# Fitting an antibody to a PqqD family protein

A tryptophan in a proline-rich loop was the landmark of this site on a PqqD family protein from Bradyrhizobium. Nearby lay a leucine-rich helical stretch and strands bearing both greasy and polar side chains. The binder was an antibody Fv, with a heavy chain (HC) and a light chain (LC). All structures and binding effects here were predicted by computation, not measured.

Target sequence: MALTTTVPQLISQQFDSEVVLANYQNGVYYNLDGSAAQIWLGLKANRTVEEIARALADTTGDDPASIAQAVQAFTDSMLAEGLIAEGTADARLETWAPVLSGAFVTPEFQRFDNLRELLLMDPVHDAGEEGWPLREPHDG

Starting antibody: VH: EVQLQQSGPELVKPGASVKISCKASGYIFTNFFMNWVKQSHGKNLEWIGLIRPSKGNARYNQKFKGKATLTVDKSSRTAYMELLSLTSEDSAVYYCARMNWLDTSLDVWGAGTTVTVSS VL: DIQMTQTTSSLSASLGDRVTISCRASQDVDGHLHWYQQKPDGTVNLLIFYATILESGVPSRFSGSGSGTDYSLTISNLEQEDIATYFCQQGYYVPVTFGGGTKLEIK

Backbone model:
């Protein structure tokens, strides 16, 4: 079965290099940054665990075997937490590459059980130049 | 109670300008984006743009650049939209609606302001 | 701009019916698809956000489904108060765009 980032009741929103995942069913949200965010975005772009691990190793220059193990372990933890599922793969994006600065850091997600409090915070989390949740319709 | 109170109906002449208001209450004004939506003939909804109250910067539908100007007054928790150089095509109901930044839904709407442009 | 198409502009149904209103986006909107009810008096309420999540206070007979470009709003056990026009909206790309609306009438 292919992996999908399309999970019922789970909202995803990207701000620069961070991803927020919010489960409205149980009120839990997650913050992904660094390598964790890039693995998520790679899966969303319909890249395999192997493709993601290779791209991260190429980008960071770190040990490919260590990265492959970390990517697989993180993918397993996301499956167990219900952040991804087995199912019909997401649409494959024509281009995708990880955006990281510095060395590879073991991916982790931060889990919080106070989604309501998140929704009451300042809507700008140092997101991009404009700080908007809306994207330009940009294929190139 | 979260509420968006819009100013009353406007009857204006072609070529004039109008400024309509949307006063927010029941929530922290700077934590949500304020949007403006045009409804023509009780049918089509068109997004005009949104404004971030914390910084006062706005983002416009290209179709309404030059027609609409969005501003806010944080101290009175009021959003404004000014429509310039009015024509009969600007006759519509105009809504303000706040946007949830996480899911981009418009979760609270004002009651609408009717603008009628007559010769 | 992302085109949001509701091919059915008007729909007649009987009390107690199940109705389904369709919305198609010209591009994948990544689940950022929301449904609104506009009552005859002009009042607009959010019903469903992010394709499937029911807004607080909205009756459970309303449900949303779909992903990618194809989305649906379903009203089960239709009631008199459901007479309204229903709009879909994508909130993924600028400009934000709405469907043309589906007017629901009780026959």
């Amino acid at each position: 079965m292919a992996l999908t980032t399309t999970v019922p009741q789970l909202i995803s929103q990207q701000f620069d290099s961070e991803v927020v995942l919010a489960n409205y069913q149980n009120g839990v949200y997650y913050n992904l940054d660094g390598s964790a965010a890039q693995i998520w975005l790679g899966l969303k772009a319909n890249r395999t665990v192997e493709e993601i691990a290779r791209a991260l190793a190429d980008t960071t220059g770190d040990d490919p075997a260590s990265i492959a193990q970390a990517v697989q372990a993180f993918t397993d933890s996301m499956l167990a937490e219900g952040l991804i599922a087995e199912g019909t793969a997401d649409a494959r994006l024509e281009t995708w590459a990880p955006v990281l600065s510095g060395a590879f850091v073991t991916p982790e997600f931060q889990r919080f059980d106070n989604l309501r409090e998140l929704l009451l915070m300042d809507p700008v989390h140092d997101a991009g130049e404009e700080g908007w949740p809306l994207r330009e319709p940009h294929d190139g | 109670e979260v509420q968006l109170q819009q100013s009353g109906p406007e009857l204006v002449k072609p070529g004039a300008s109008v400024k309509i208001s949307c006063k927010a209450s029941g929530y922290i004004f700077t934590n949500f984006f304020m949007n403006w939506v045009k409804q023509s003939h009780g049918k089509n909804l068109e997004w005009i743009g949104l404004i971030r109250p914390s910084k006062g910067n706005a983002r416009y539908n290209q179709k309404f650049k030059g027609k609409a100007t969005l501003t806010v007054d944080k101290s009175s928790r009021t959003a404004y939209m000014e429509l310039l150089s009015l024509t009969s095509e600007d006759s519509a109901v105009y809504y303000c609606a706040r946007m949830n930044w996480l899911d981009t839904s418009l979760d609270v709407w004002g009651a609408g302001t009717t603008v009628t442009v007559s010769s | 701009d992302i085109q949001m198409t509701q091919t059915t502009s008007s729909l007649s149904a009987s009390l107690g019916d199940r109705v389904t209103i369709s919305c198609r986006a010209s591009q994948d909107v990544d689940g950022h698809l929301h449904w609104y009810q506009q009552k005859p008096d002009g009042t607009v309420n959010l019903l469903i956000f992010y394709a499937t999540i029911l807004e607080s206070g909205v009756p459970s007979r309303f449900s949303g489904s779909g992903s990618g470009t194809d989305y649906s709003l379903t009203i089960s056990n239709l009631e008199q108060e459901d007479i309204a026009t229903y709009f879909c909206q994508q909130g993924y790309y600028v400009p934000v765009t709405f469907g043309g609306g589906t007017k629901l009438e009780i026959k």

Numbering runs sequentially along each chain. Antibody residues carry HC or LC; all others, such as the landmark Trp132, belong to the target. Each design was built on the current lead, initially the starting antibody.

## Design 1: HC N31L + LC V94Y

HC Asn31 hydrogen-bonded to the Leu120 backbone and lay against Leu120 and Met121. LC Val94 paired backbones with Arg135 and touched Glu136.

Predicted affinity was lower, and the complex could not be modelled reliably. Leucine cannot make asparagine's side-chain hydrogen bond, and tyrosine may have crowded the backbone pairing.

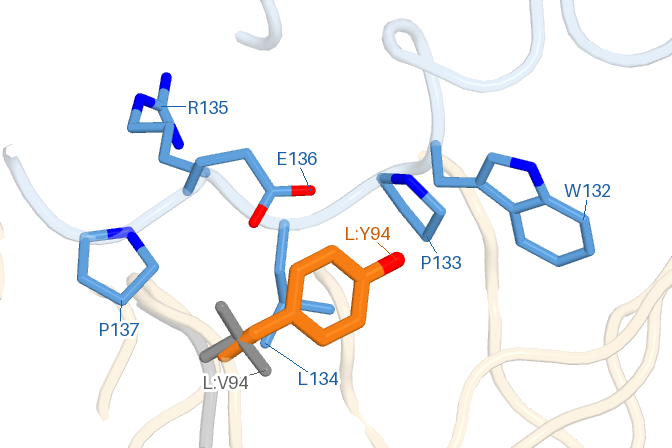
LC V94Y beside target residues Trp132 to Pro137, with the old side chain gray, the new one orange and the target blue. Here and below, any dashes link polar atoms that lie close in one sampled model; the description keeps to bonds found in a majority of the models.

## Design 2: HC F33G + T104I, LC F49Y + Y50F

HC Phe33 rested against Pro123, Trp132 and Pro133, and HC Thr104 against Pro133 and Leu134. LC Phe49 met Ile11 and Tyr24, while LC Tyr50 touched Ile11 and hydrogen-bonded to the Ser12 backbone.

The design scored far below the current lead, with no dependable structure. Losing both a ring beside Trp132 and the hydroxyl facing Ser12 could explain it.

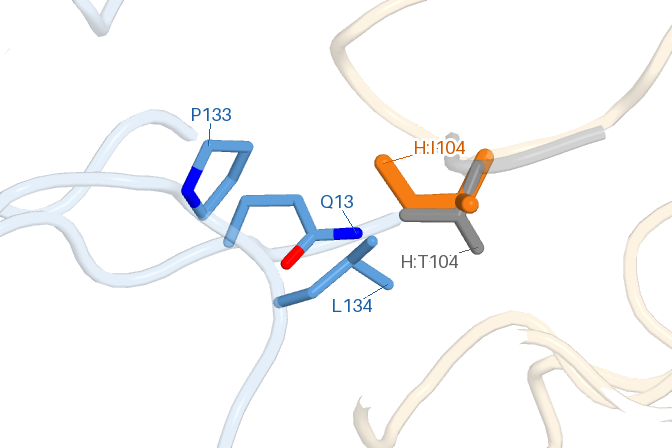
HC T104I with target residues Gln13, Pro133 and Leu134.

## Design 3: HC R52H + A58T + W101Y, LC Y92D

HC Arg52 lay along Val124 and Trp132, which HC Ala58 only grazed. HC Trp101 contacted Phe15, Leu118 and Pro123, and LC Tyr92 held Arg135 through hydrogen bonds and packing.

This variant was predicted to bind more weakly, and its placement was uncertain. Three large side chains shrank at once, probably leaving less surface buried.

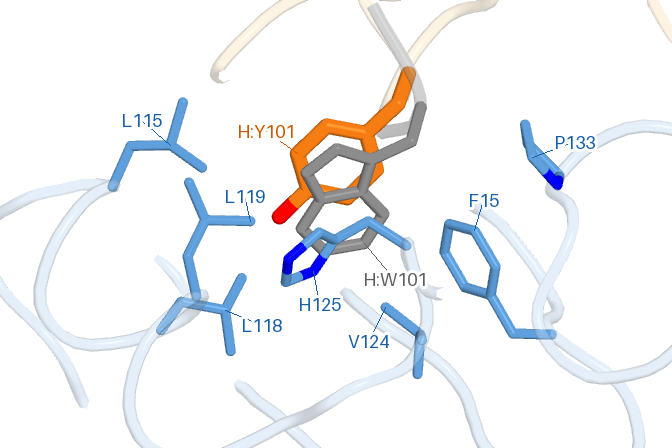
HC W101Y near target residues Phe15, Leu118 and Leu119.

## Design 4: HC F33M + D103T

HC Phe33 sat against Trp132 and the prolines, and HC Asp103 hydrogen-bonded to Tyr24.

Predicted affinity was higher, making this the current lead. Both new residues made only faint contact: HC Met33 with Trp132 and Pro133, HC Thr103 with Ile11 and Tyr24. Elsewhere, HC Met99 reached Leu134 and LC His32 hydrogen-bonded to Gln13. Removing a charge near greasy Ile11 may have helped, but the mutated residues' contacts did not explain the gain.

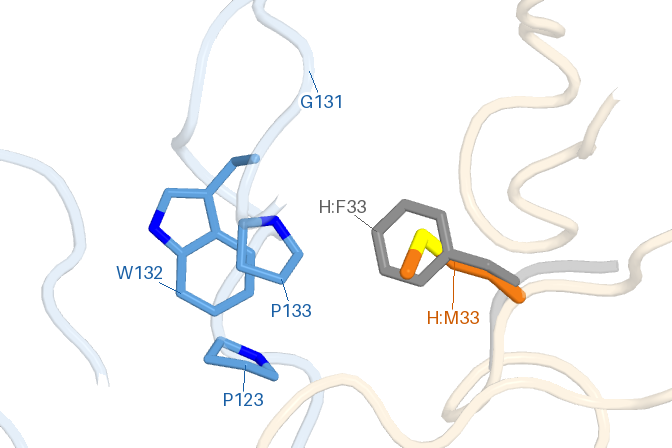
HC F33M with target residues Pro123, Trp132 and Pro133.

## Design 5: LC F49W + I53T + Y93N + V96P

LC Phe49 touched Tyr24, and LC Ile53 both Gln9 and Tyr24. LC Tyr93 spanned Arg135 to Pro137, while LC Val96 met Leu134.

Predicted affinity was much lower, and no trustworthy pose emerged. Smaller polar residues may have given up useful packing, and proline could have distorted the LC's third binding loop.

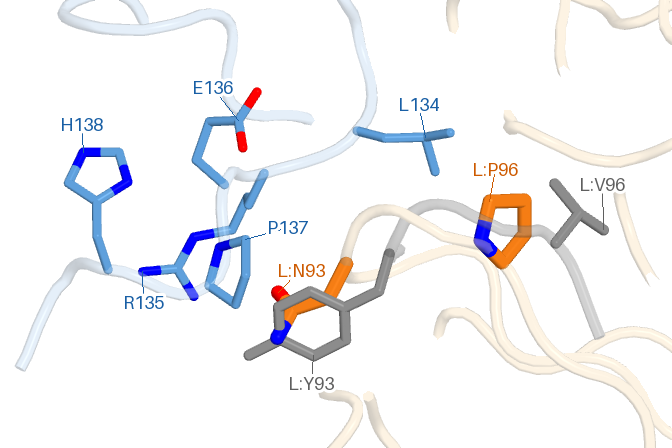
LC Y93N + V96P along target residues Leu134 to His138.

## Design 6: LC G31Y + H32F

LC Gly31 had no consistent contact, and LC His32 made its hydrogen bond to Gln13.

The pair scored above the current lead and was carried forward. LC Tyr31 touched and hydrogen-bonded to Thr6, while LC Phe32 leaned on Gln13. The added reach probably outweighed the losses: the histidine's bond, HC Met99's contact with Leu134, and one hydrogen bond from LC Tyr92 to Arg135.

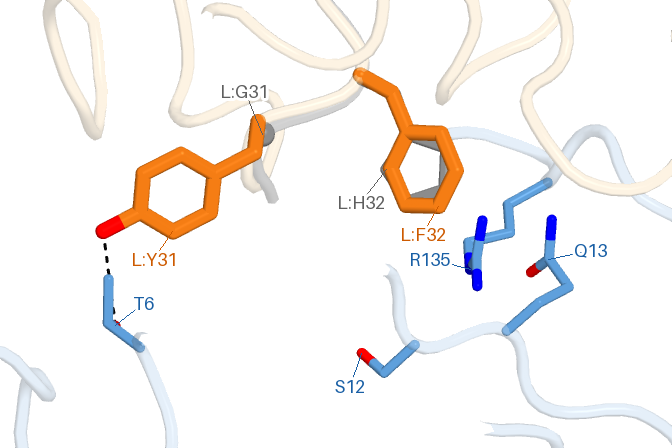
LC G31Y + H32F with target residues Thr6, Ser12 and Gln13.

## Design 7: HC N31K + L102T

HC Asn31 still bonded to the Leu120 backbone. HC Leu102 made a backbone hydrogen bond to Gln13 and nestled among Gln13, Tyr24 and Leu119.

This design was predicted to bind far more weakly. HC Lys31 touched Leu120 and Asp122 without the hydrogen bond. HC Thr102 kept its backbone bond but lost the packing, suggesting it was too small and polar for this spot.

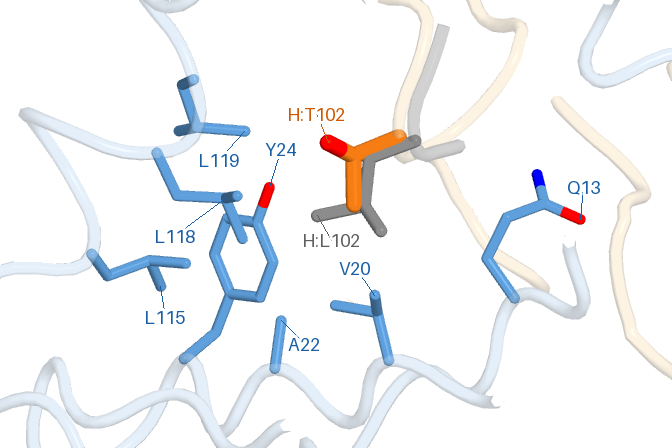
HC L102T among target residues Gln13, Tyr24 and Leu119.

## Design 8: LC Y50F + G91D

LC Tyr50 contacted Ile11 and the Ser12 backbone, while LC Gly91 brushed Leu134.

The result scored well below the current lead, and its binding mode was unresolved. Deleting the hydroxyl or putting a charge beside a leucine could each have been costly.

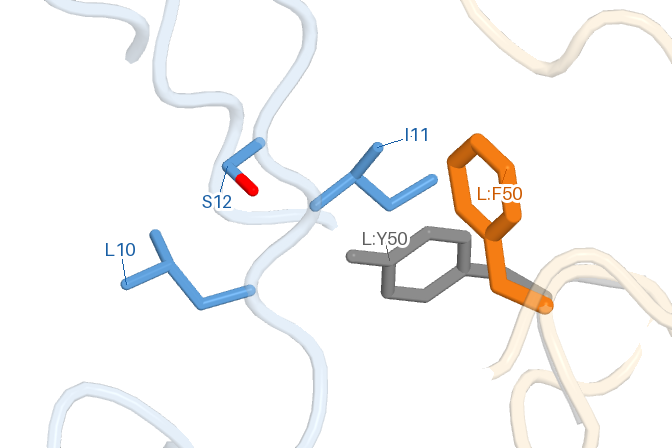
LC Y50F, laid onto the earlier design's pose, beside target residues Leu10, Ile11 and Ser12.

## Design 9: LC F49V + Y93F

LC Phe49 lay against Ile11 and Tyr24, and LC Tyr93 along Arg135, Glu136 and Pro137.

Predicted affinity was lower. LC Phe93 kept the tyrosine's partners, whereas LC Val49 fell out of contact, making the shorter valine the likelier cause.

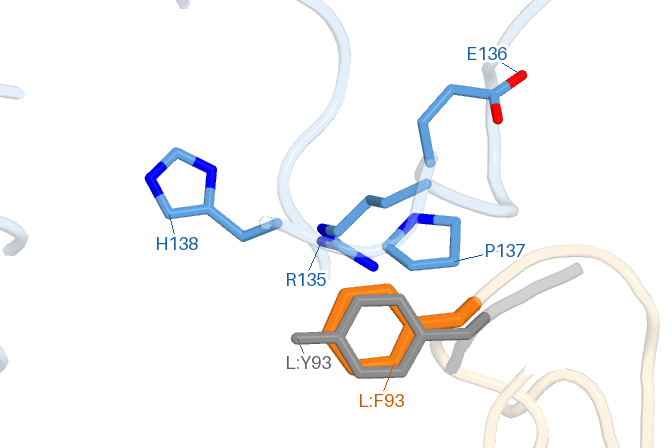
LC Y93F with target residues Arg135, Glu136 and Pro137.

## Design 10: HC M33W, LC V96W

HC Met33 touched Pro133, and LC Val96 touched Leu134.

The double tryptophan was predicted to bind more weakly. HC Trp33 reached Val124 and Trp132 to Leu134, and LC Trp96 stayed on Leu134. However, HC Thr104 lost Leu134, LC Ile53 lost Tyr24, and LC Tyr92's backbone bonding to Arg135 changed. The extra bulk may have displaced well-seated neighbors.

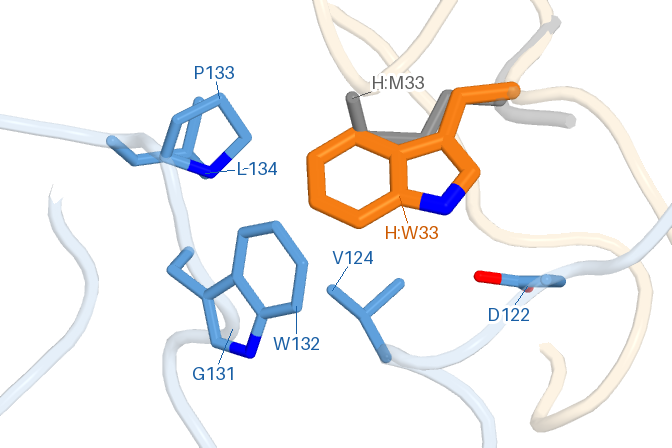
HC M33W with target residues Val124, Trp132, Pro133 and Leu134.

## Design 11: HC I28D + M33F + S54K + L102F

HC Ile28 skimmed Leu120, HC Met33 touched Pro133, and HC Ser54 had no lasting partner. HC Leu102 sat among Gln13, Tyr24 and Leu119.

Predicted to bind more tightly, this became the current lead. HC Phe102 retained the Gln13 backbone bond and contacted Ile11, Gln13, Val20, Ala22 and Leu118. The restored HC Phe33 met Trp132 and Pro133, and HC Trp101 gained Leu119. HC Asp28 and HC Lys54 made little or no contact. Better filling of the hydrophobic patch was a plausible reason, though no mutation was tested alone.

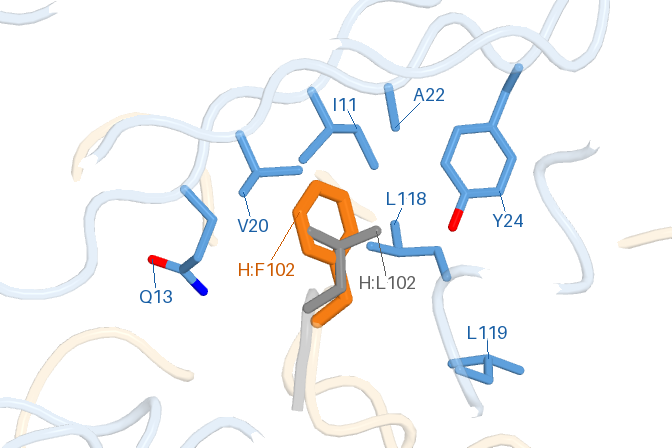
HC L102F among target residues Ile11, Gln13, Val20, Ala22 and Leu118.

## Design 12: HC N100I, LC Y93W + V94S + V96A

HC Asn100 lightly touched Tyr24 and Leu119. LC Tyr93 covered Arg135 to Pro137, LC Val94 paired with Arg135 and touched Glu136, and LC Val96 met Leu134.

This combination scored above the current lead and replaced it. LC Trp93 covered the same stretch, and LC Ser94 kept the pairing while meeting Leu134. HC Ile100 just reached Leu119, as LC Ala96 did Leu134. HC Phe33 gained Pro123 and HC Met99 gained Pro133, although HC Arg59 lost its Glu136 salt bridge and Leu134 hydrogen bond. Smaller side chains may have let the target loop settle better.

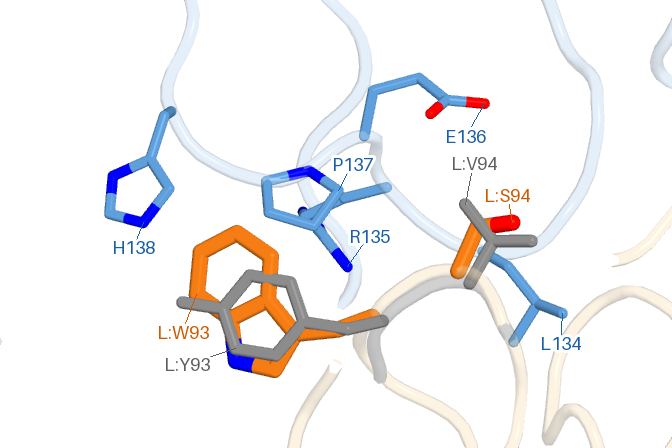
LC Y93W + V94S along target residues Leu134 to His138.

## Design 13: HC N31R, LC S94V

HC Asn31 now simply rested on Leu120. LC Ser94 touched Leu134 and paired with Arg135.

Predicted affinity was lower. Yet HC Arg31 bonded to the Leu120 backbone, LC Val94 added packing against Arg135 and Glu136, and HC Arg59 recovered both lost interactions. Meanwhile, HC Phe33 lost Pro123 and HC Arg52 lost a hydrogen bond to the Val124 backbone. Those contacts may have mattered more, but the balance was not obvious.

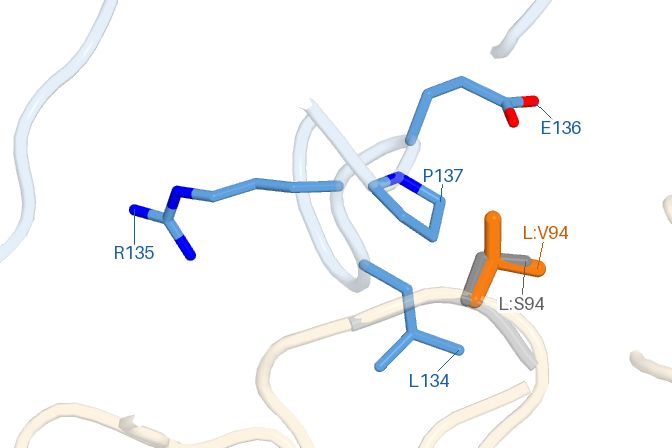
LC S94V beside target residues Leu134 to Pro137.

## Design 14: HC F102I, LC Y50D + Y92Q + S94A

HC Phe102 filled the hydrophobic patch, and LC Tyr50 contacted Ile11 and Ser12. LC Tyr92 and LC Ser94 both paired with Arg135.

The design was predicted to bind much more weakly and could not be placed with confidence. Removing three aromatic rings probably stripped away too much packing.

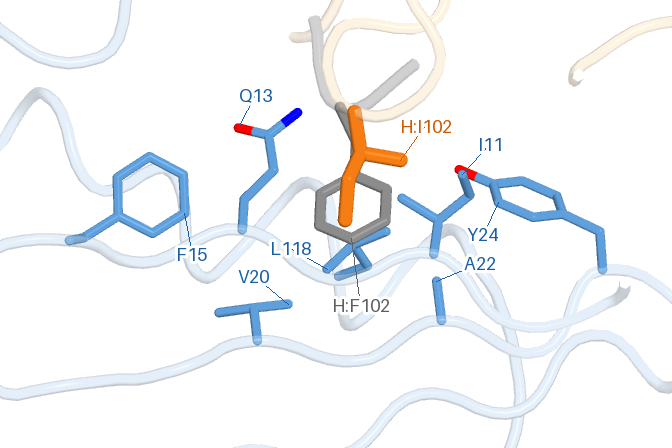
HC F102I among target residues Ile11, Phe15, Val20 and Leu118.

## What this target wants

Design 12 was the best overall, scoring far above the start with a confidently modelled interface. It carried HC I28D + S54K + N100I + L102F + D103T and LC G31Y + H32F + Y93W + V94S + V96A.

Final antibody: VH: EVQLQQSGPELVKPGASVKISCKASGYDFTNFFMNWVKQSHGKNLEWIGLIRPKKGNARYNQKFKGKATLTVDKSSRTAYMELLSLTSEDSAVYYCARMIWFTTSLDVWGAGTTVTVSS VL: DIQMTQTTSSLSASLGDRVTISCRASQDVDYFLHWYQQKPDGTVNLLIFYATILESGVPSRFSGSGSGTDYSLTISNLEQEDIATYFCQQGYWSPATFGGGTKLEIK

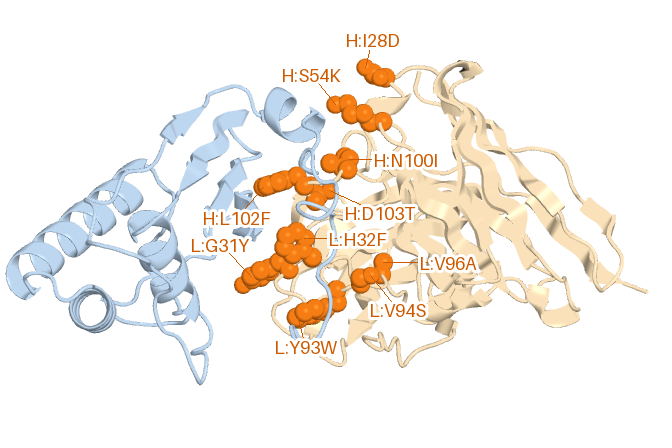
The final complex, with the target pale blue, the antibody pale orange and changed side chains as orange spheres.

The predictions favored aromatic rings at the core: HC Trp101 and HC Phe102 against the patch around Phe15, Val20 and Leu118. Trp132 was surrounded by HC Phe33, HC Leu50, HC Arg52, HC Asn57 and HC Arg59, though methionine also served at HC 33. In the final model, HC Arg52 and HC Lys54 formed salt bridges with Asp122, and LC Asp30 with Lys44.

The light chain did best with LC Tyr31 reaching Thr6, LC Phe49 against Ile11 and Tyr24, and LC Tyr50 bonding to Ser12. Along the target loop, the predictions favored rings at LC 92 and LC 93, backbone pairing with Arg135, and small residues at LC 94 and LC 96.

Since mutations always came in groups, the warnings are tentative. Designs scored lower when they replaced HC Asn31 or LC Tyr50, shrank HC 101, HC 102 or LC 49, or crowded Leu134 with large rings.